# Substitutions in a nanobody designed against polyhydroxyalkanoic acid synthase

The target was an Ignavibacteriota polyhydroxyalkanoic acid synthase, possibly just one domain of it: MSRIKKQFQTKYKADELKNWVSAELLPNPMLSQAINQAAWNGYDLFLDTKIGKGNIIIRDYLVDIDFELNFIGSMASKTIEDTLDQEFKKLESKK

The starting design was a 119-residue nanobody: QVQLQESGGGLVQSGGSLRLSCAASRNNFRYYVMGWYRQAPGNQRELVASIRGSGTTYYVDSVKGRFTISRDIAENTVYLQMNSLNPEDTAVYYCKGLFARGDVINAYWGKGTQVTVSS

Predicted structure:
């Protein structure tokens, strides 16, 4: 079993990040195809997916991702991490 | 809660075209993303195309230039125009969407529609 633990520094406040997660991150095709359910509790997002379970924790200028991958997710962990890295690079490149 | 109904599948000759429709039941849910998936016998279900609430589209390489995903926001309907079909496109095509009610987002699947491309 693999685990993805990533922390992304950003230039955006928590409300902006929550909106971006909903509008851009969750709909990303590599991520959304696996989602069964997600649930917000304030700025904390729980995700239940066919590749594992985890949380996205949002604070001002920070997104913390902690995901426990099941067997299928472990086989795709590099692709998942690359997808996350690409999305956060896109976010930070906006003016 | 949200019901997805596919239509438009059928039998078509190689080189032909089909247009699939996926209607979401009317609801007060927020639309995040909808997409088309397909599953051929003996294979796993794979993503074909998706369209976000923003209108941004995605296609897998094997269908780029041949398939077009589009939507009618007012009717909660997503379309897949499939051109230049070949036998390798034969599969059951499924619609999936992520919809939110309050703080909870759920995935919903249609029951599928068969597409068969004869040589």
């Amino acid at each position: 079993m693999s685990r993805i633990k990533k922390q992304f520094q950003t230039k955006y406040k928590a409300d902006e990040l929550k909106n971006w997660v909903s509008a851009e991150l969750l709909p990303n095709p590599m991520l959304s195809q696996a989602i069964n359910q997600a649930a917000w509790n304030g700025y904390d997002l729980f995700l239940d997916t066919k590749i594992g379970k985890g949380n996205i924790i949002i604070r001002d200028y920070l997104v913390d991702i902690d995901f426990e991958l099941n067997f299928i997710g472990s086989m795709a962990s590099k692709t998942i991490e690359d997808t996350l890295d690409q999305e956060f690079k896109k976010l930070e490149s906006k003016k | 809660q949200v019901q997805l109904q596919e239509s438009g599948g059928g039998l078509v000759q190689s080189g032909g075209s089909l247009r699939l429709s996926c209607a979401a039941s009317r609801n007060n849910f927020r639309y995040y993303v909808m997409g088309w998936y397909r599953q051929a016998p003996g294979n796993q279900r794979e993503l074909v195309a998706s369209i976000r609430g923003s209108g941004t589209t995605y296609y897998v390489d094997s269908v780029k230039g041949r398939f077009t995903i589009s939507r009618d926001i007012a009717e909660n309907t997503v379309y897949l125009q499939m051109n230049s079909l070949n036998p390798e496109d034969t599969a059951v095509y499924y619609c999936k969407g992520l919809f939110a009610r309050g703080d909870v987002i759920n995935a919903y699947w249609g029951k599928g529609t068969q597409v068969t491309v004869s040589s």

The site ran from target S22 to W40, through helical and loop segments into a strand. The binder's CDR3 paired with that strand and reached S32 to I35, while CDR1, CDR2 and some framework residues covered the stretch from S22 to Q33. Positions are numbered sequentially along each chain, not by an antibody scheme. All structures and binding effects here were computed and would need confirming at the bench.

## CDR3 and CDR1 at the binding face

Round 1 changed binder L to V at position 98, in CDR3, which weakened predicted affinity. The leucine had rested against target S32 and I35, whereas the shorter valine only grazed S32, suggesting that this spot needed a longer reach. Elsewhere, binder V104 lost contact with target Q37, and binder Y32 gained a hydrogen bond to target S22.

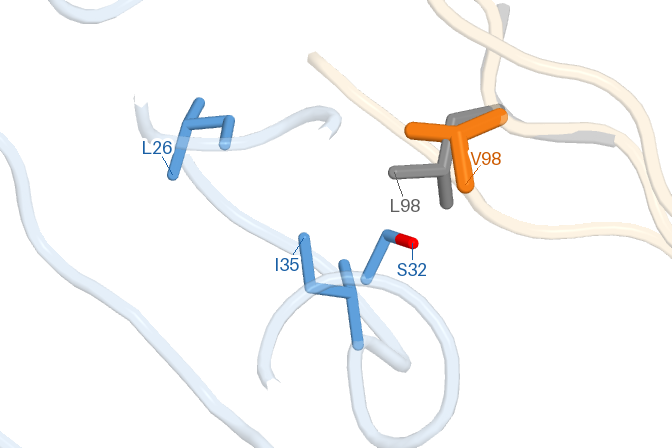
L to V at position 98 beside target L26, S32 and I35, with the old side chain gray, the new one orange and target residues blue. The close-ups each come from a single predicted structure, whose polar contacts are dashed; the text goes by what most predictions agree on, which may be fewer bonds.

In round 2, the variant with F to S at position 29, in CDR1, outperformed the running best in predicted binding and took its place. Neither side chain made steady contact with the target. Binder Y32 gained the hydrogen bond to target S22, but that had also appeared in round 1's weaker variant, so the contacts did not settle the cause.

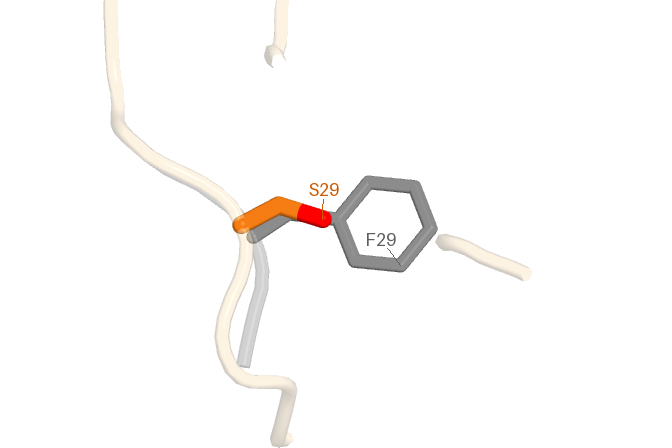
F to S at position 29, with no target residue close enough to draw.

Once round 3 put I to V at position 105 into CDR3, computed affinity was about unchanged, and the isoleucine stayed. Both residues lay against target A38 and hydrogen-bonded to it backbone to backbone. Both are also beta-branched and well suited to a strand, which may explain the tolerance.

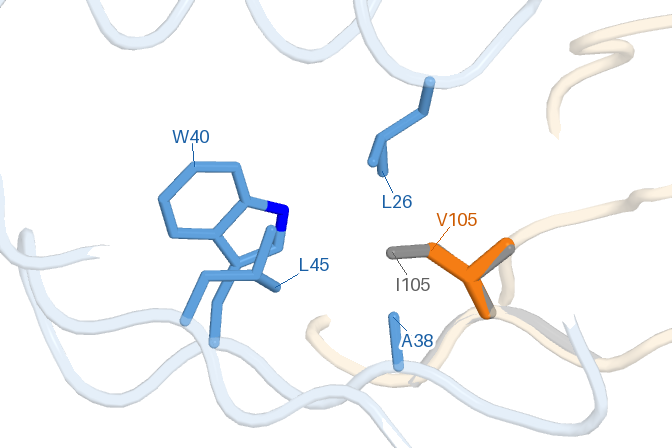
I to V at position 105, near target L26, A38, W40 and L45.

Round 4 set Y to W at position 32, in CDR1, against the running best, and the predicted advantage went to the running best. Tryptophan kept the tyrosine's contacts with target S22 and L26 and reached A38 too, but lost the hydrogen bond to S22. Despite its wider reach, the larger ring may have been an awkward fit.

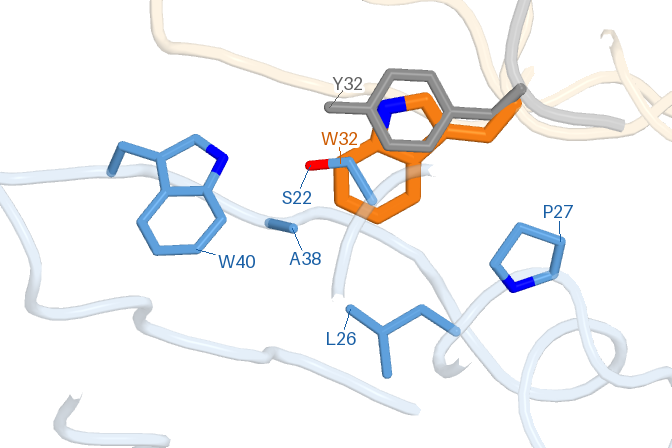
Y to W at position 32, among target S22, L26, P27, A38 and W40.

Round 5, K to T at position 96 in CDR3, amounted to a predicted setback. The lysine had hydrogen-bonded to the backbone of target S32, Q33 and I35, where a helix ended, while threonine made no steady contact. A long side chain with a positive tip suits the exposed carbonyls at a helix end, and threonine probably could not reach them.

Binder Y37 and A107 also stopped packing against target Q33 and N36, respectively. New contacts from binder Y32 to target W40 and binder R52 to target N28 evidently did not compensate.

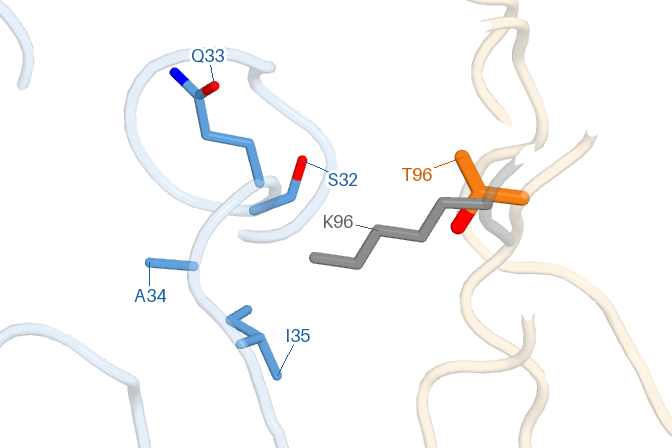
K to T at position 96, facing target S32, Q33, A34 and I35.

## The CDR3 strand along target N36 to W40

Round 6 tried D to L at position 103, which lowered predicted affinity. Like the aspartate, leucine sat against target W40 and shared a backbone hydrogen bond with it. A hydrophobic side chain might seem a natural neighbor for tryptophan, but it added no contact, and nothing visible at the interface explained the drop.

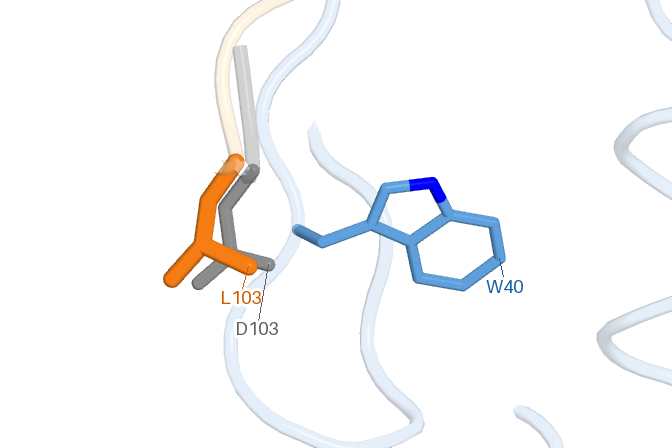
D to L at position 103, next to target W40.

The round 7 variant, D to Q at position 103, underperformed the running best in modelled binding. Glutamine preserved both the backbone bond and the packing with target W40. It is polar, but neutral and longer than aspartate, so polarity alone did not appear to be enough.

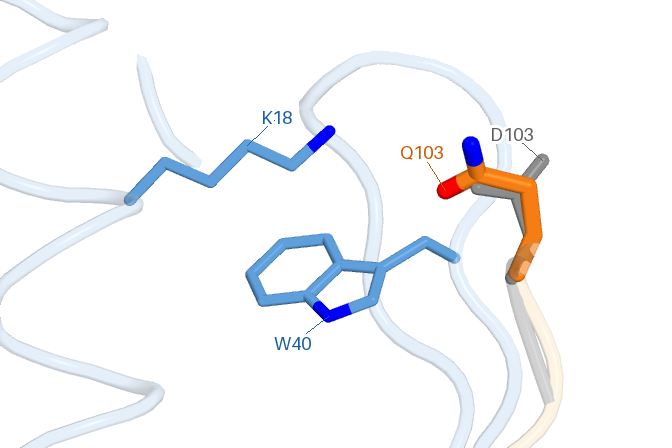
D to Q at position 103, with target K18 and W40.

With D to M at position 103 in round 8, expected affinity was lower. Methionine is flexible and often settles well against aromatic rings, yet it merely reproduced the aspartate's contacts with target W40.

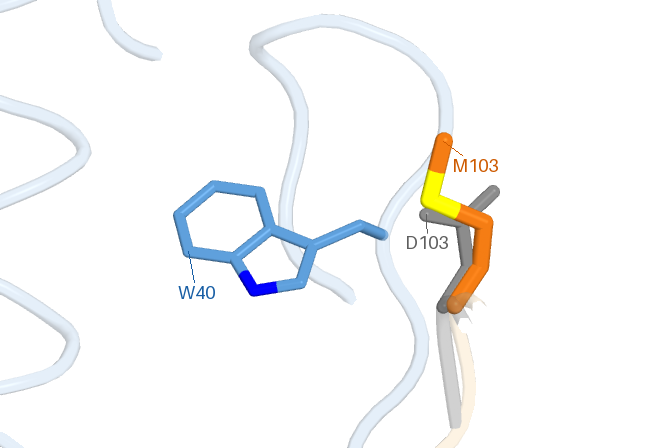
D to M at position 103, beside target W40.

Round 9 compared D to Y at position 103 with the running best, and the prediction favored the running best. The aromatic ring left the backbone bond and packing with target W40 intact. Aspartate's advantage therefore may have come from its charge, its small size or its influence on the shape of CDR3.

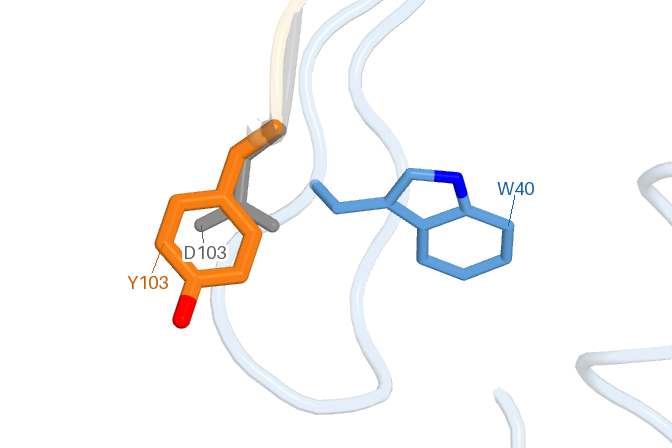
D to Y at position 103, alongside target W40.

Round 10 combined D to M at position 103 with A to T at position 107, and the net result was a large predicted setback. M103 kept the contacts with target W40. The alanine had packed against target N36 and paired with its backbone, but threonine gave up both and bonded to the backbone of I35 instead.

Binder K96 lost its own bond to target I35, and binder Y37 and L98 came away from target Q33 and S32, respectively. New hydrogen bonds (binder Y32 to target W40, binder S54 to target E24) and a salt bridge from binder R52 to target E87 suggested a shifted pose. Since M103 alone had cost less, the threonine probably added to the damage.

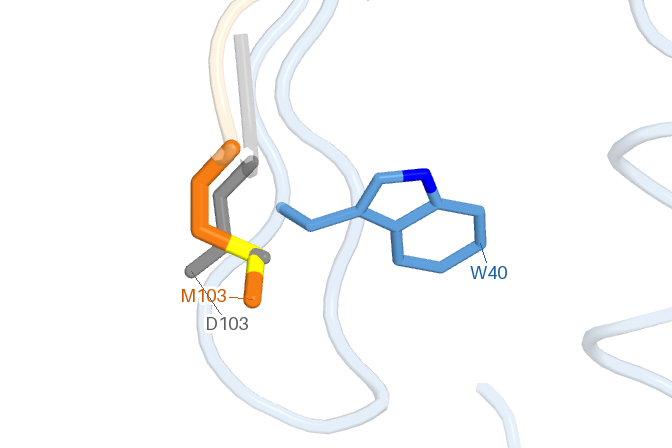
D to M at position 103, one of this round's substitutions, near target W40.

Round 11 made A to N at position 107, which reduced predicted affinity. Asparagine dropped the alanine's contacts with target N36 and hydrogen-bonded to the backbone of S32 and I35, while binder K96 lost its bonds to target S32, Q33 and I35. As with threonine, a larger polar side chain here seemed to compete with the lysine for the same backbone.

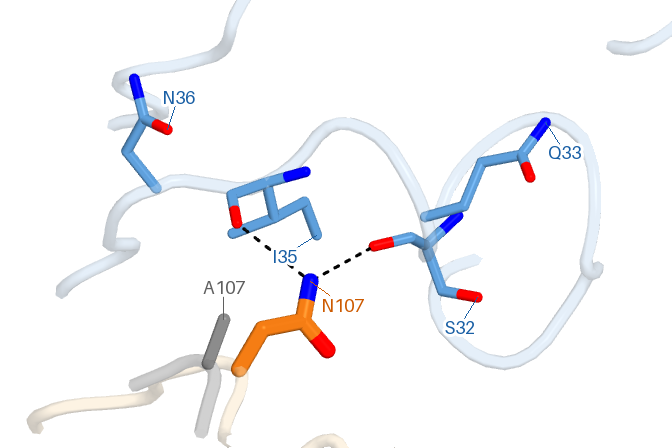
A to N at position 107, with target S32, Q33, I35 and N36.

In round 12, the variant carrying D to W at position 103 and N to R at position 106 fell short of the running best in computed binding. W103 retained the contacts with target W40, and R106 hydrogen-bonded to target Q37 as the asparagine had. However, binder K96 lost its bond to target I35, and binder V104 no longer rested on Q37. Neither substitution was tried alone, so the loss could not be apportioned.

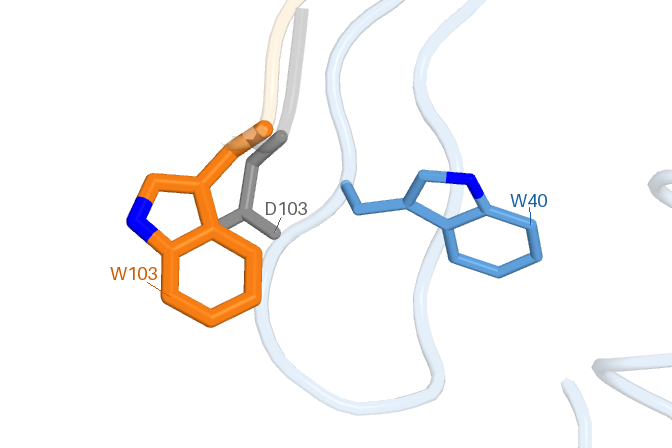
D to W at position 103, one of this round's substitutions, against target W40.

## CDR1, CDR2 and the patch at target S32 and I35

Once round 13 introduced Y to L at position 32, predicted affinity was higher, and this became the running best. The tyrosine had hydrogen-bonded to target S22 and packed against S22 and L26, whereas leucine only brushed S22 and P27. Binder V104 also lost contact with target Q37.

Contacts alone did not explain the gain. Taken with the tryptophan result, it suggested that less bulk suited this position and that the bond to S22 was dispensable.

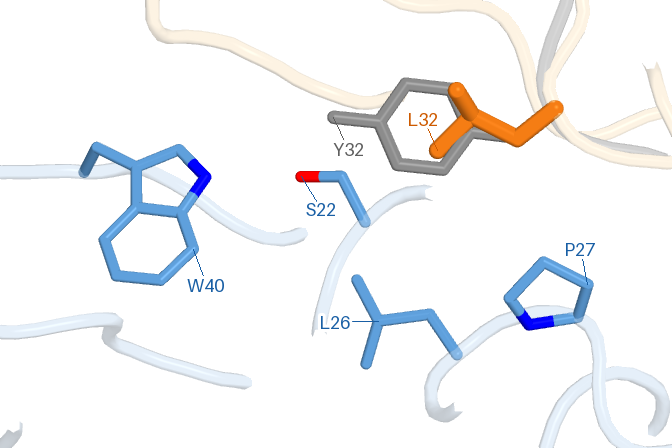
Y to L at position 32, near target S22, L26, P27 and W40.

Round 14 matched T to I at position 56, in CDR2, against the running best, and predicted binding was roughly a tie, so the threonine stayed. It had made no steady target contact, and isoleucine just skimmed target E24. A hydrophobic group at the edge of a charged residue presumably had little to offer.

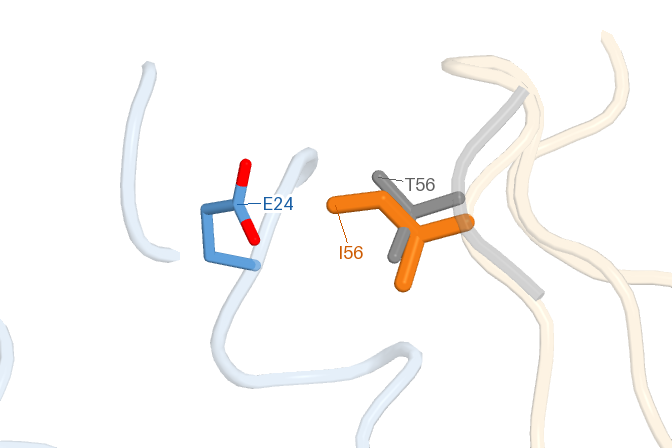
T to I at position 56, near target E24.

Round 15, L to A at position 98, came out as a large predicted setback. The leucine's packing against target S32 and I35 disappeared, although binder V104 regained target Q37. Valine had shortened this side chain and alanine shortened it further at greater cost, consistent with a need to cover that patch with nonpolar bulk.

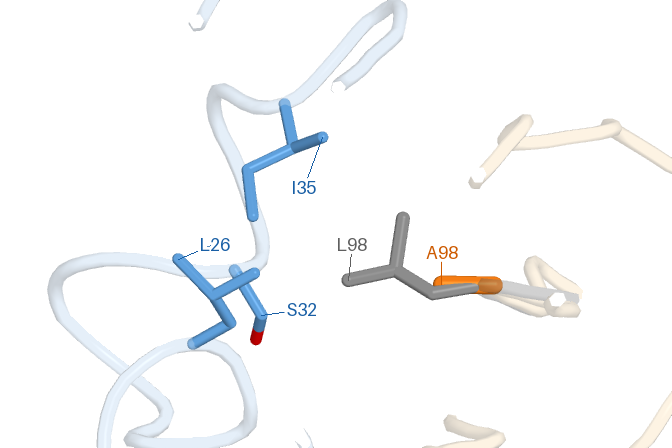
L to A at position 98, opposite target L26, S32 and I35.

Round 16 paired M to V at position 34, in CDR1, with G to A at position 53, in CDR2, which improved predicted affinity and gave a new running best. Neither position touched the target steadily before or after, but binder V104 settled back against target Q37. Altered core packing or a stiffer CDR2 might have helped indirectly, though neither substitution could be credited separately.

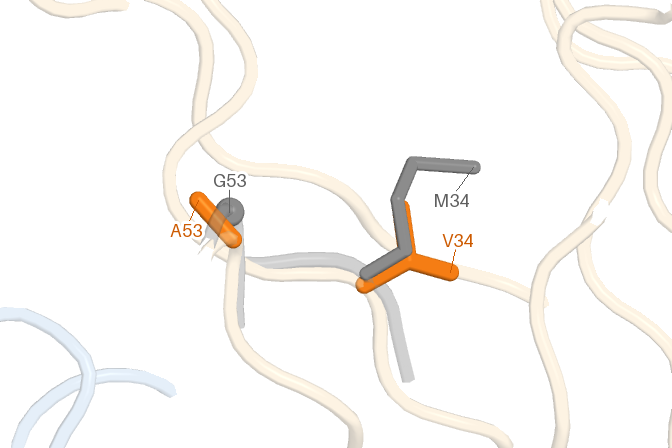
M to V at position 34 and G to A at position 53, with no target residue close enough to draw.

The round 17 variant, with R to F at position 52 in CDR2 and L to E at position 98, trailed the running best by a wide margin in predicted binding. It could not be placed reliably on the target, so its contacts were unknown. The arginine had formed a salt bridge with target E24, bonded to its backbone and leaned on P27, while the leucine had covered target S32 and I35. Phenylalanine cannot form those polar bonds, and glutamate is a poor partner for I35, so either could have contributed.

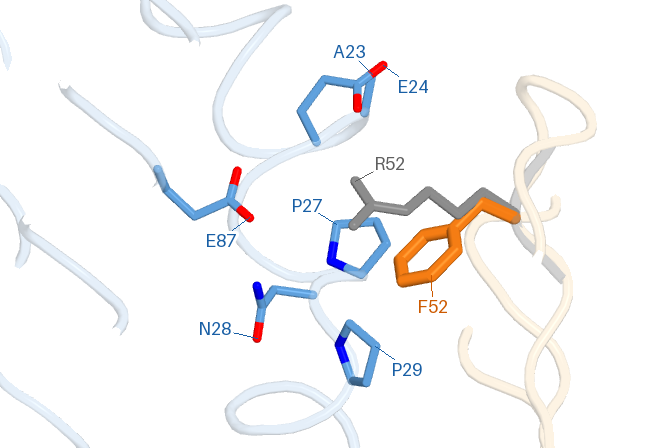
R to F at position 52, with the variant laid onto the earlier design's pose, near target A23, E24, P27, N28, P29 and E87.

## The interface as a whole

The best design overall came from round 16: QVQLQESGGGLVQSGGSLRLSCAASRNNSRYLVVGWYRQAPGNQRELVASIRASGTTYYVDSVKGRFTISRDIAENTVYLQMNSLNPEDTAVYYCKGLFARGDVINAYWGKGTQVTVSS

It carried F to S at position 29, Y to L at position 32, M to V at position 34 and G to A at position 53. Its predicted binding was far better than that of the starting design, with a confidently modelled interface.

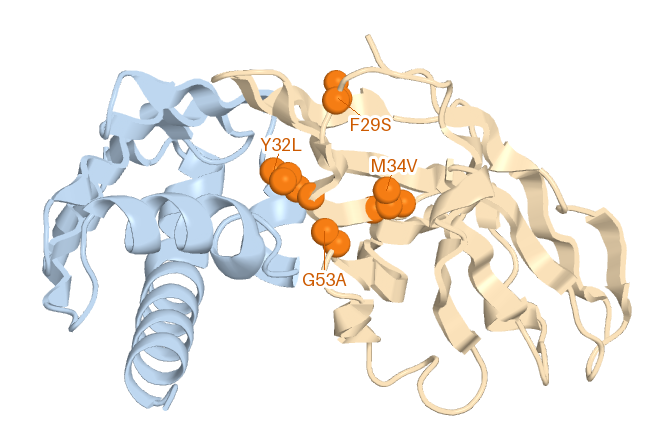
The final complex, with the target pale blue, the binder pale orange and side chains that differ from the start as orange spheres.

Against this target, the predictions favored a CDR3 running along N36 to W40 through backbone hydrogen bonds, with aspartate at binder position 103, isoleucine or valine at 105 and a small alanine at 107. They also favored a long, positive lysine at 96 for the backbone of target S32, Q33 and I35, and leucine's nonpolar reach at 98.

Binder R52 supplied a positive partner for target E24, while binder V33, Y37, L47 and Y58 provided packing across target P27, P29, M30 and Q33, though none of these was varied alone. The predicted gains came from a smaller side chain at binder position 32 and from positions without steady target contact. The predictions argued against shortening 96 or 98, larger neutral residues at 103, polar residues at 107 that compete with K96, and a bulkier ring at 32.